# Side-chain swaps in a minibinder against a 3D domain-containing protein

## The starting design

The target is a 3D domain-containing protein from Eubacteriales, possibly just one domain of it, and the binder is a helical miniprotein of 66 residues.

Target sequence: MTQSRGAPEPHIERRVMRVTAYTNNDPGMDGRGITASGERTQEGRTIAAPSDIPFGTQIYIPARGTTYIVTDRGGAIVGDRLDLYMESRAEALHFGVQELEVWIREELYD

Starting binder: RSVLEEATAEFRSLARQPGSGEVLAKAEAAFKRYTRRLKELKDPGERKFLYDVFKNKYERVVRLSQ

Co-folded model of the target and the binder:
């Protein structure tokens, strides 16, 4: 039994995931910039995640210093894989494929 | 109840109310209150991440009130 007295007990999962990047202008995209959850794609916010990570989940990537919101999906985005939205195709290609530590806070039931 | 669960419930309740100056004032007060409680966390990464979580919930209330 853990004892974390005197501090809130956050439900934060930390793991290493394979992170890639995408834009609205990638081959095969329809260019509309609407995520699977129905909002407009936004750099610094939008991230695609496997379906076992619910929409609305916040994911912090310490190496980037930014917290993202899971609002999108992709057919190749399964397992320990994330796809990070970027405005610039050149930046997305430069980002490439990175193994990054991420912190995940799944929304609890209301 | 964890601070995150408390904050989630409070911001959700505010987001469901019709937008008003009172709702916005309550949301701002709640954001300050929960942010202050983050000082109890020793890990700077945890403080940063939970701050971003609370800020996102607060900003949602603001957006829904416009």

The binder lays its third helix across the target's strands. Its Phe49 nestles among target Ile12, Gln58, Tyr60, Thr67, Trp103, Ile104 and Arg105. Around it, binder Asp43 and Glu46 form salt bridges with target Arg14, and binder Asp52 and Asn56 hydrogen-bond to target Thr67 and Arg45, respectively.

All structures and outcomes here are computed, with each effect judged by comparing modelled interfaces. Each mutant carries one swap and is compared with the template, the best design up to that point.

## Leu4 to Glu

Binder Leu4, in the first helix, rests against target Arg105. The mutant scores about level with the template, which stays. Glu4 keeps that contact and adds a salt bridge to the arginine, but it also approaches target Glu107, so attraction and repulsion may cancel.

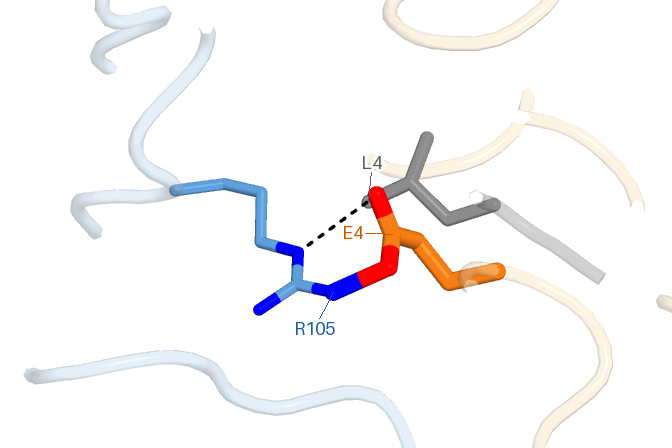
Leu4 to Glu beside target Arg105, with the old side chain gray, the new one orange and target residues blue. In every panel, a dashed line is a polar contact in that particular model; the text follows the consensus of the predictions, so the two can differ.

## Lys57 to Asp

In the third helix, binder Lys57 forms a salt bridge with target Glu107. Reversing its charge gives a far better predicted binder, which becomes the template.

Asp57 pairs with target Arg105 instead, and the pose shifts. Binder Val53 now reaches Arg105 too, binder Leu4 meets target Ile12, and the backbone of binder Asp52 hydrogen-bonds to target Gln58, although binder Asp43 loses target Arg14. Pairing with a strand arginine at the heart of the site probably seats the helix better than pairing with a loop glutamate.

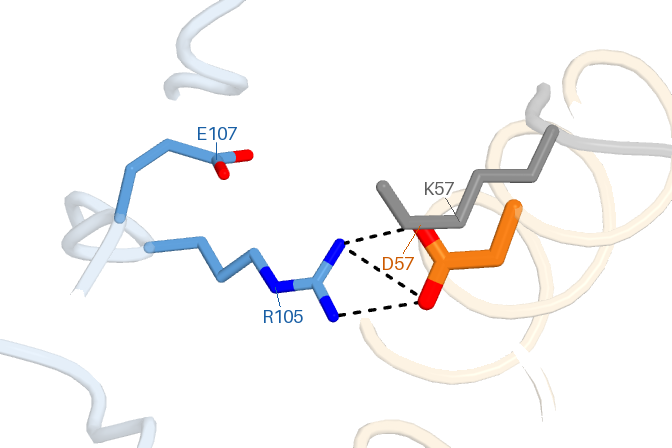
Lys57 to Asp, with target Arg105 and Glu107.

## Arg12 to Lys

Binder Arg12, in the first helix, only grazes target Glu107, Leu108 and Tyr109. The calculation has no real preference, so arginine remains. Lys12 lies against Leu108 and Tyr109, and either long, positive side chain seems to suit this loop.

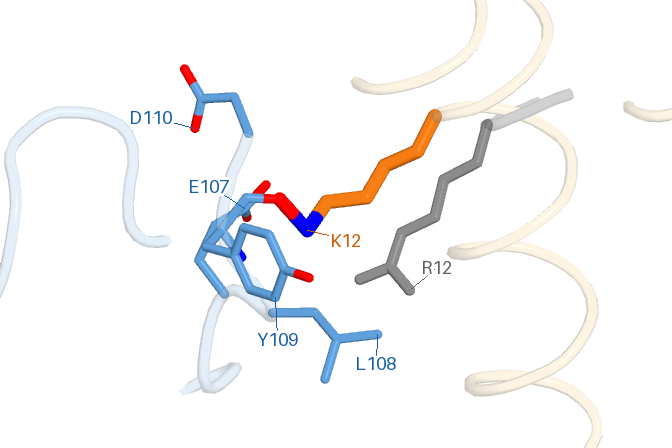
Arg12 to Lys, with target Glu107, Leu108, Tyr109 and Asp110.

## Asp52 to Arg

Binder Asp52, in the third helix, touches and hydrogen-bonds to target Thr67, while its backbone bonds to target Gln58. This swap is strongly disfavored by the calculation and is dropped. The mutant cannot be placed reliably on the target, perhaps because a long hydrogen-bond donor cannot replace a short acceptor here.

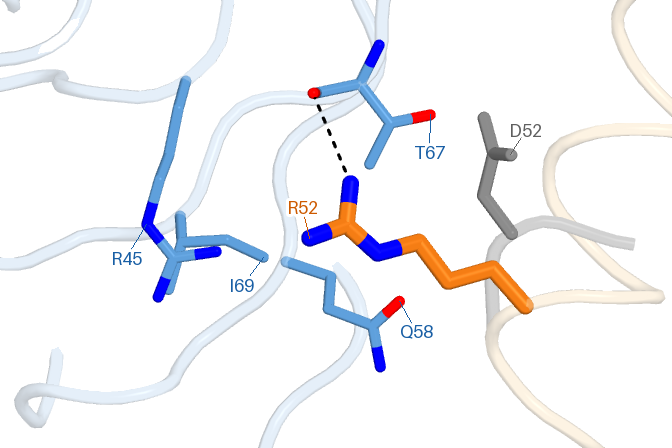
Asp52 to Arg, with target Arg45, Gln58, Thr67 and Ile69.

## Asp52 to Glu

This swap keeps the charge of binder Asp52 but lengthens the side chain that bonds to target Thr67. The mutant scores far below the template, which stands.

Glu52 still touches Thr67, but both hydrogen bonds are gone. New ones, from binder Lys48 to the backbone of target Gly65 and from binder Asn56 to target Gln58, do not compensate. Reach appears to matter even with the charge unchanged.

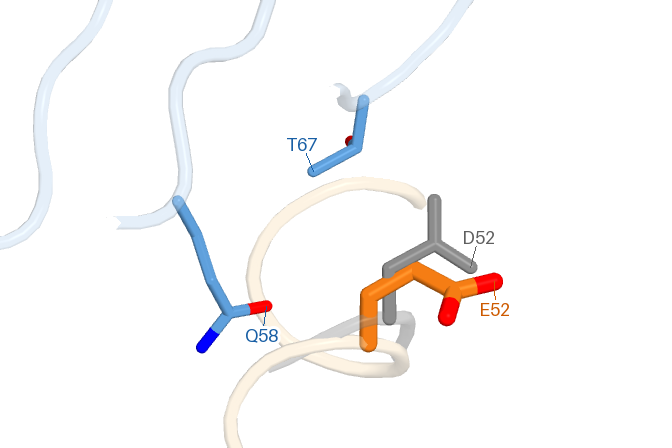
Asp52 to Glu, with target Gln58 and Thr67.

## Tyr51 to Gln

Binder Tyr51 belongs to the third helix but makes no lasting contact with the target. The mutant is expected to be a stronger binder and takes over as template, carrying Asp57 and Gln51.

Gln51 makes no lasting contact either, so the effect is presumably indirect. Binder Asp43 regains target Arg14, binder Phe49 touches target Ile104, and binder Asn56 bonds to target Gln58. The links from binder Leu4 to target Ile12 and from the binder Asp52 backbone to Gln58 lapse. The helix may simply settle a little differently.

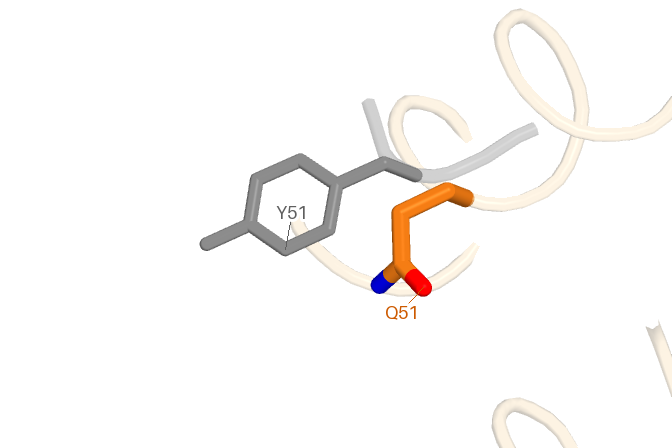
Tyr51 to Gln, with no target residue near enough to draw.

## Glu46 to Ala

Early in the third helix, binder Glu46 forms a salt bridge with target Arg14, hydrogen-bonds to the backbone of target Glu9, and leans on Glu9 and Trp103. Alanine makes a much poorer predicted binder and is not kept.

Ala46 merely brushes Trp103, while binder Leu4 and Thr8 lose target His11 and Leu108, respectively. The carboxylate probably anchors this end of the helix by engaging a strand and a loop at once.

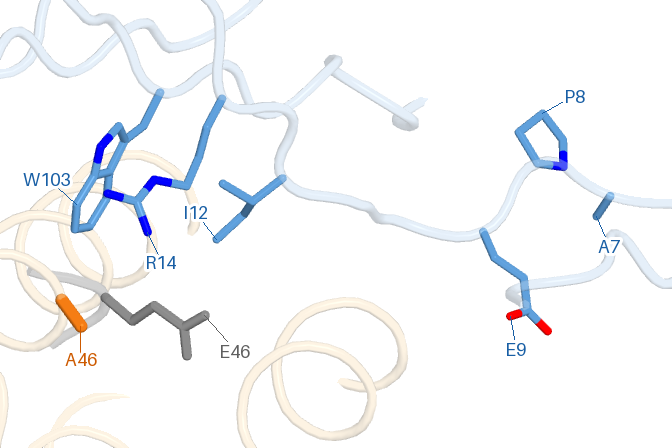
Glu46 to Ala, with target residues including Glu9, Arg14 and Trp103.

## Ser2 to Glu

Near the binder's N-terminus, Ser2 hydrogen-bonds to target Glu9 and touches target Pro10. The calculation strongly disfavors the mutant, so serine stays.

Glu2 finds no stable partner, and binder Glu5 leaves target His11 and ends up near Glu9. Replacing a small hydrogen-bond donor with an acid beside another acid likely displaces this segment.

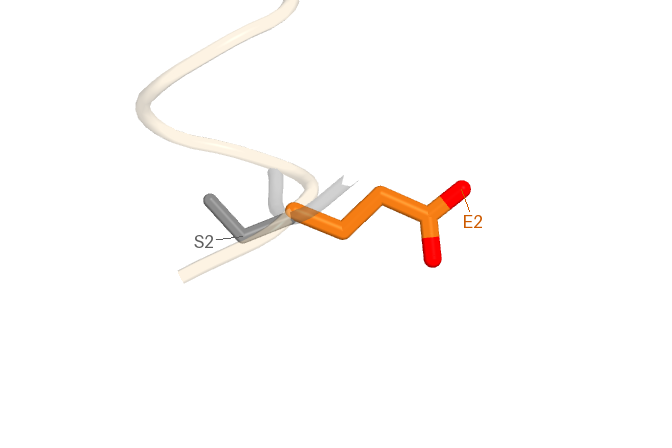
Ser2 to Glu, with the old binder overlaid on the new pose and no target residue near enough to draw.

## Val53 to Ala

Binder Val53, a helical turn beyond Phe49, sits against target Gln58 and Arg105. The mutant is expected to be a much weaker binder and is set aside.

Ala53 still touches Arg105 and bonds to it through the backbone, but loses Gln58. The surrounding contacts that changed with Gln51 also revert. Valine's branched side chain probably fills space that a methyl group cannot.

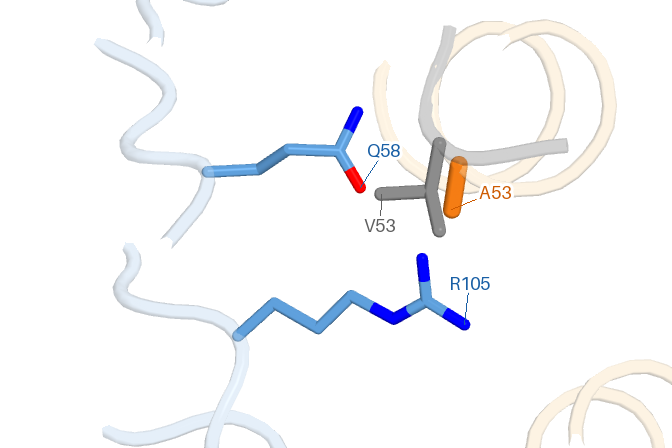
Val53 to Ala, with target Gln58 and Arg105.

## Leu41 to Ile

Binder Leu41, in the loop before the third helix, has no consistent target partner. The swap leaves the prediction essentially unchanged and is not adopted. Ile41 also stays clear, which likely explains the tolerance, though binder Leu4 picks up target Ile12.

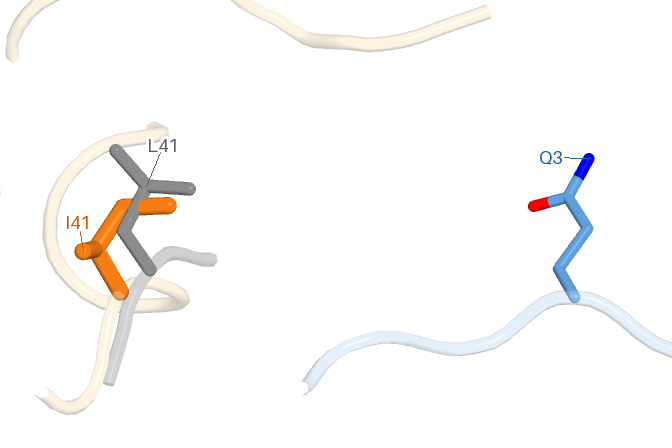
Leu41 to Ile, with target Gln3.

## Phe49 to Leu

Binder Phe49 fills the central patch formed by target Ile12, Gln58, Ile59, Tyr60, Thr67, Trp103, Ile104 and Arg105. With leucine the design scores far below the template, which is retained.

Leu49 reaches only Ile12 and Tyr60, and binder Leu4 loses target His11. Hydrophobicity alone seems insufficient, as the patch apparently needs the breadth of a ring.

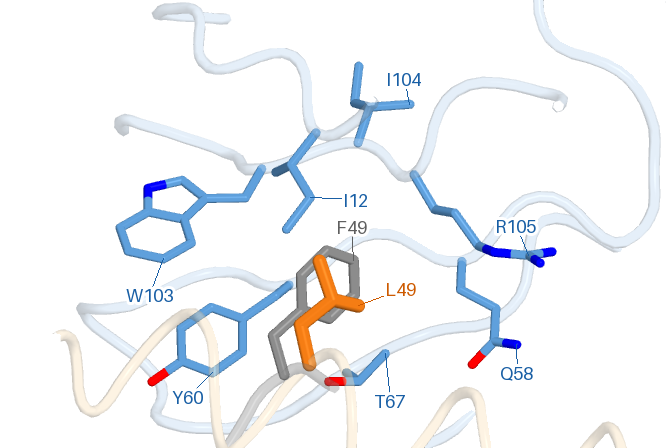
Phe49 to Leu, with target residues including Ile12, Tyr60 and Trp103.

## Glu40 to Gln

Binder Glu40 ends the second helix and has no regular contact with the target. Mutant and template score alike, so the template stays. Gln40 skims target Arg5 and Gly6, and binder Lys42 meets Gly6, but these peripheral contacts seem to add little.

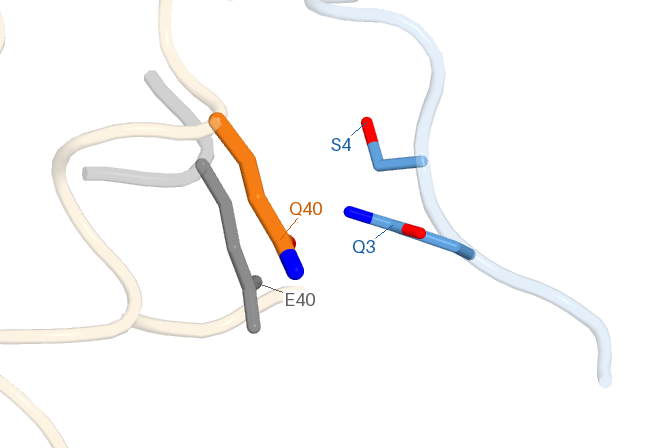
Glu40 to Gln, with target Gln3 and Ser4.

## Phe49 to Arg

This swap replaces the binder ring lying among target Ile12, Tyr60 and Trp103 with a long, charged side chain. The result is a far poorer predicted binder and is discarded. No dependable pose emerges. Arginine lacks the ring, as leucine does, and would probably also bury a positive charge beside target Arg105.

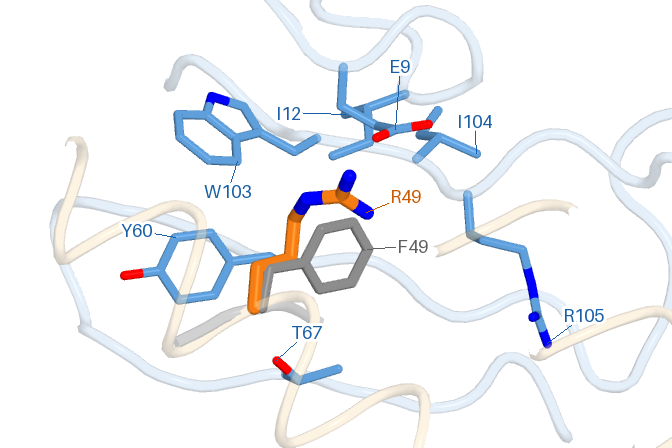
Phe49 to Arg, overlaid on the earlier design's pose, with target residues including Ile12, Tyr60, Trp103 and Arg105.

## Asp52 to Leu

In the current template, binder Asp52 still touches and hydrogen-bonds to target Thr67. Leucine is heavily disfavored by the calculation, and aspartate remains. The model cannot settle on a placement for this mutant. Leucine branches like aspartate but cannot hydrogen-bond, which again suggests that the bond to Thr67 matters.

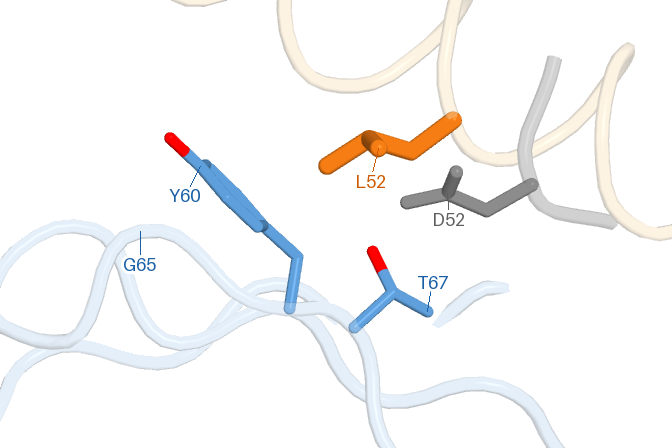
Asp52 to Leu, with target Tyr60, Gly65 and Thr67.

## Asn56 to Val

Binder Asn56, further along the third helix, hydrogen-bonds to target Gln58 and lies against both it and target Ile69. The mutant is expected to be a much weaker binder and is passed over. Val56 hardly reaches Gln58 and loses Ile69, probably because it is too short and has no polar tip.

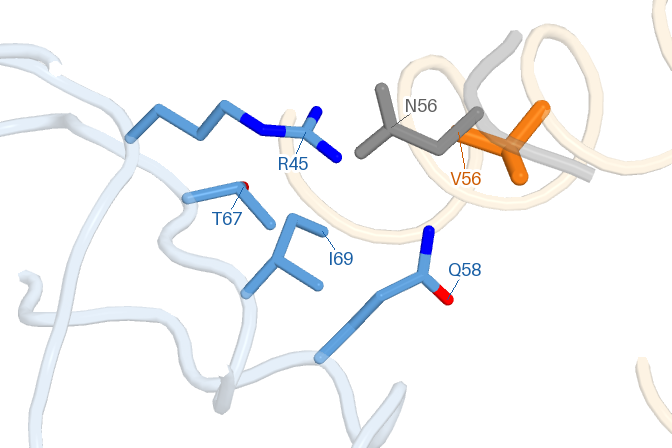
Asn56 to Val, with target Arg45, Gln58, Thr67 and Ile69.

## Asn56 to Gln

Here the amide with which binder Asn56 meets target Gln58 and Ile69 moves outward by one carbon. This mutant scores far below the template, so asparagine stays.

Gln56 preserves the hydrogen bond and the packing, so local contacts do not explain the result. Farther away, binder Leu4 and Glu5 meet target Pro10, and Glu5 loses target His11. The extra length may nudge the whole binder.

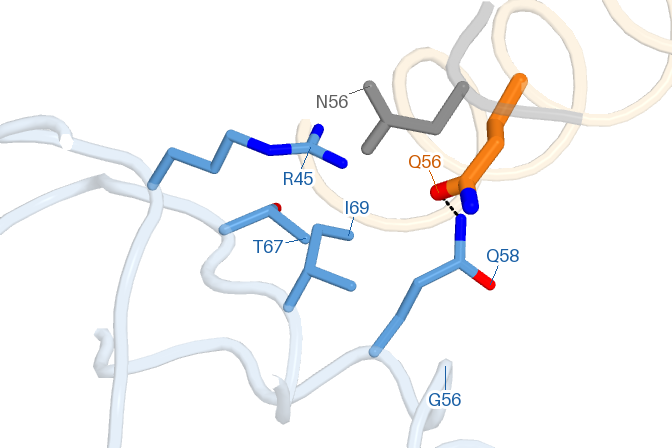
Asn56 to Gln, with target residues including Gln58 and Ile69.

## Asp52 to Glu alongside Gln51

Binder Asp52, bonded to target Thr67, is lengthened again, now in the template carrying Gln51. The mutant is a poorer predicted binder, by a smaller margin than before, and is not kept.

Glu52 again touches Thr67 without bonding to it. Binder Glu46 gains target Ile12 and binder Lys48 gains target Gly65, but these apparently cannot replace the hydrogen bond.

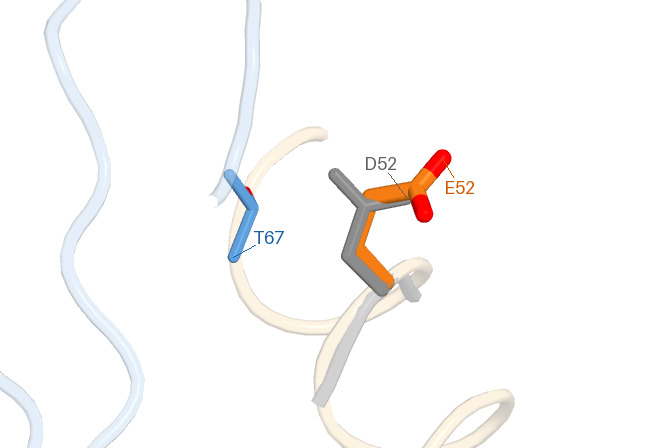
Asp52 to Glu, with target Thr67.

## Asn56 to Arg

This swap puts a positive charge where binder Asn56 meets target Gln58 and Ile69. The calculation strongly disfavors it, and the template holds.

Arg56 touches both residues but loses the hydrogen bond and approaches target Arg45, which likely repels it. Binder Ser2, Thr8 and Asp43 also lose contacts. Taken with valine and glutamine, this suggests that the position needs asparagine's size as well as its polarity.

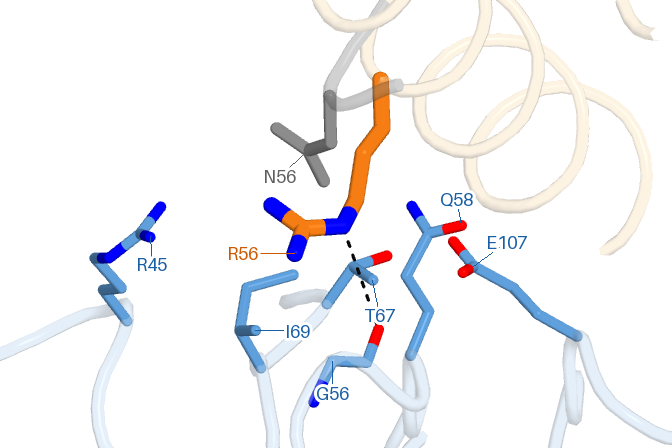
Asn56 to Arg, with target residues including Arg45, Gln58 and Ile69.

## Leu41 to His

Binder Leu41, the loop residue without a lasting target contact, now becomes polar and aromatic. The mutant scores on a par with the template, which stays. His41 only brushes target Ala7, and a salt bridge appears between binder Arg16 and target Asp110. As with isoleucine, the position seems too peripheral to matter much.

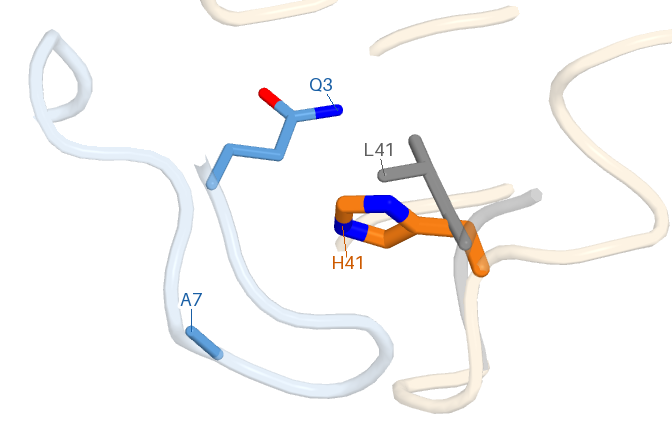
Leu41 to His, with target Gln3 and Ala7.

## The final design

The best design overall carries Lys57 to Asp and Tyr51 to Gln. It scores far above the starting design, and its interface is predicted with confidence.

Final binder: RSVLEEATAEFRSLARQPGSGEVLAKAEAAFKRYTRRLKELKDPGERKFLQDVFKNDYERVVRLSQ

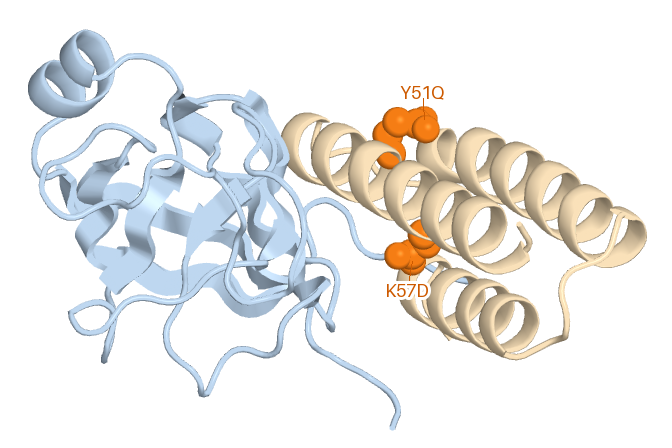
The final complex, with the target pale blue, the binder pale orange and the side chains that differ from the start as orange spheres.

## What this target wants

The predictions favor a helix laid across the target's strands, with a broad aromatic ring at binder position 49 and valine at 53 filling the space by target Gln58 and Arg105. They favor acids facing the strand arginines, with binder Glu46 at target Arg14 and binder Asp57 at target Arg105.

Short polar side chains are preferred at binder Asp52, Asn56 and Ser2, which bond to target Thr67, Gln58 and Glu9, respectively. Glutamine is favored over tyrosine at binder position 51, apparently indirectly, while binder positions 4, 12, 40 and 41 tolerate the swaps tried.

The calculations argue against shrinking binder residues 46, 49 or 53, and against lengthening 52 or 56 or making them nonpolar. They also disfavor a positive charge at 49 and an acid at 2. On this surface, even a swap that conserves the chemistry can be costly if it changes the reach.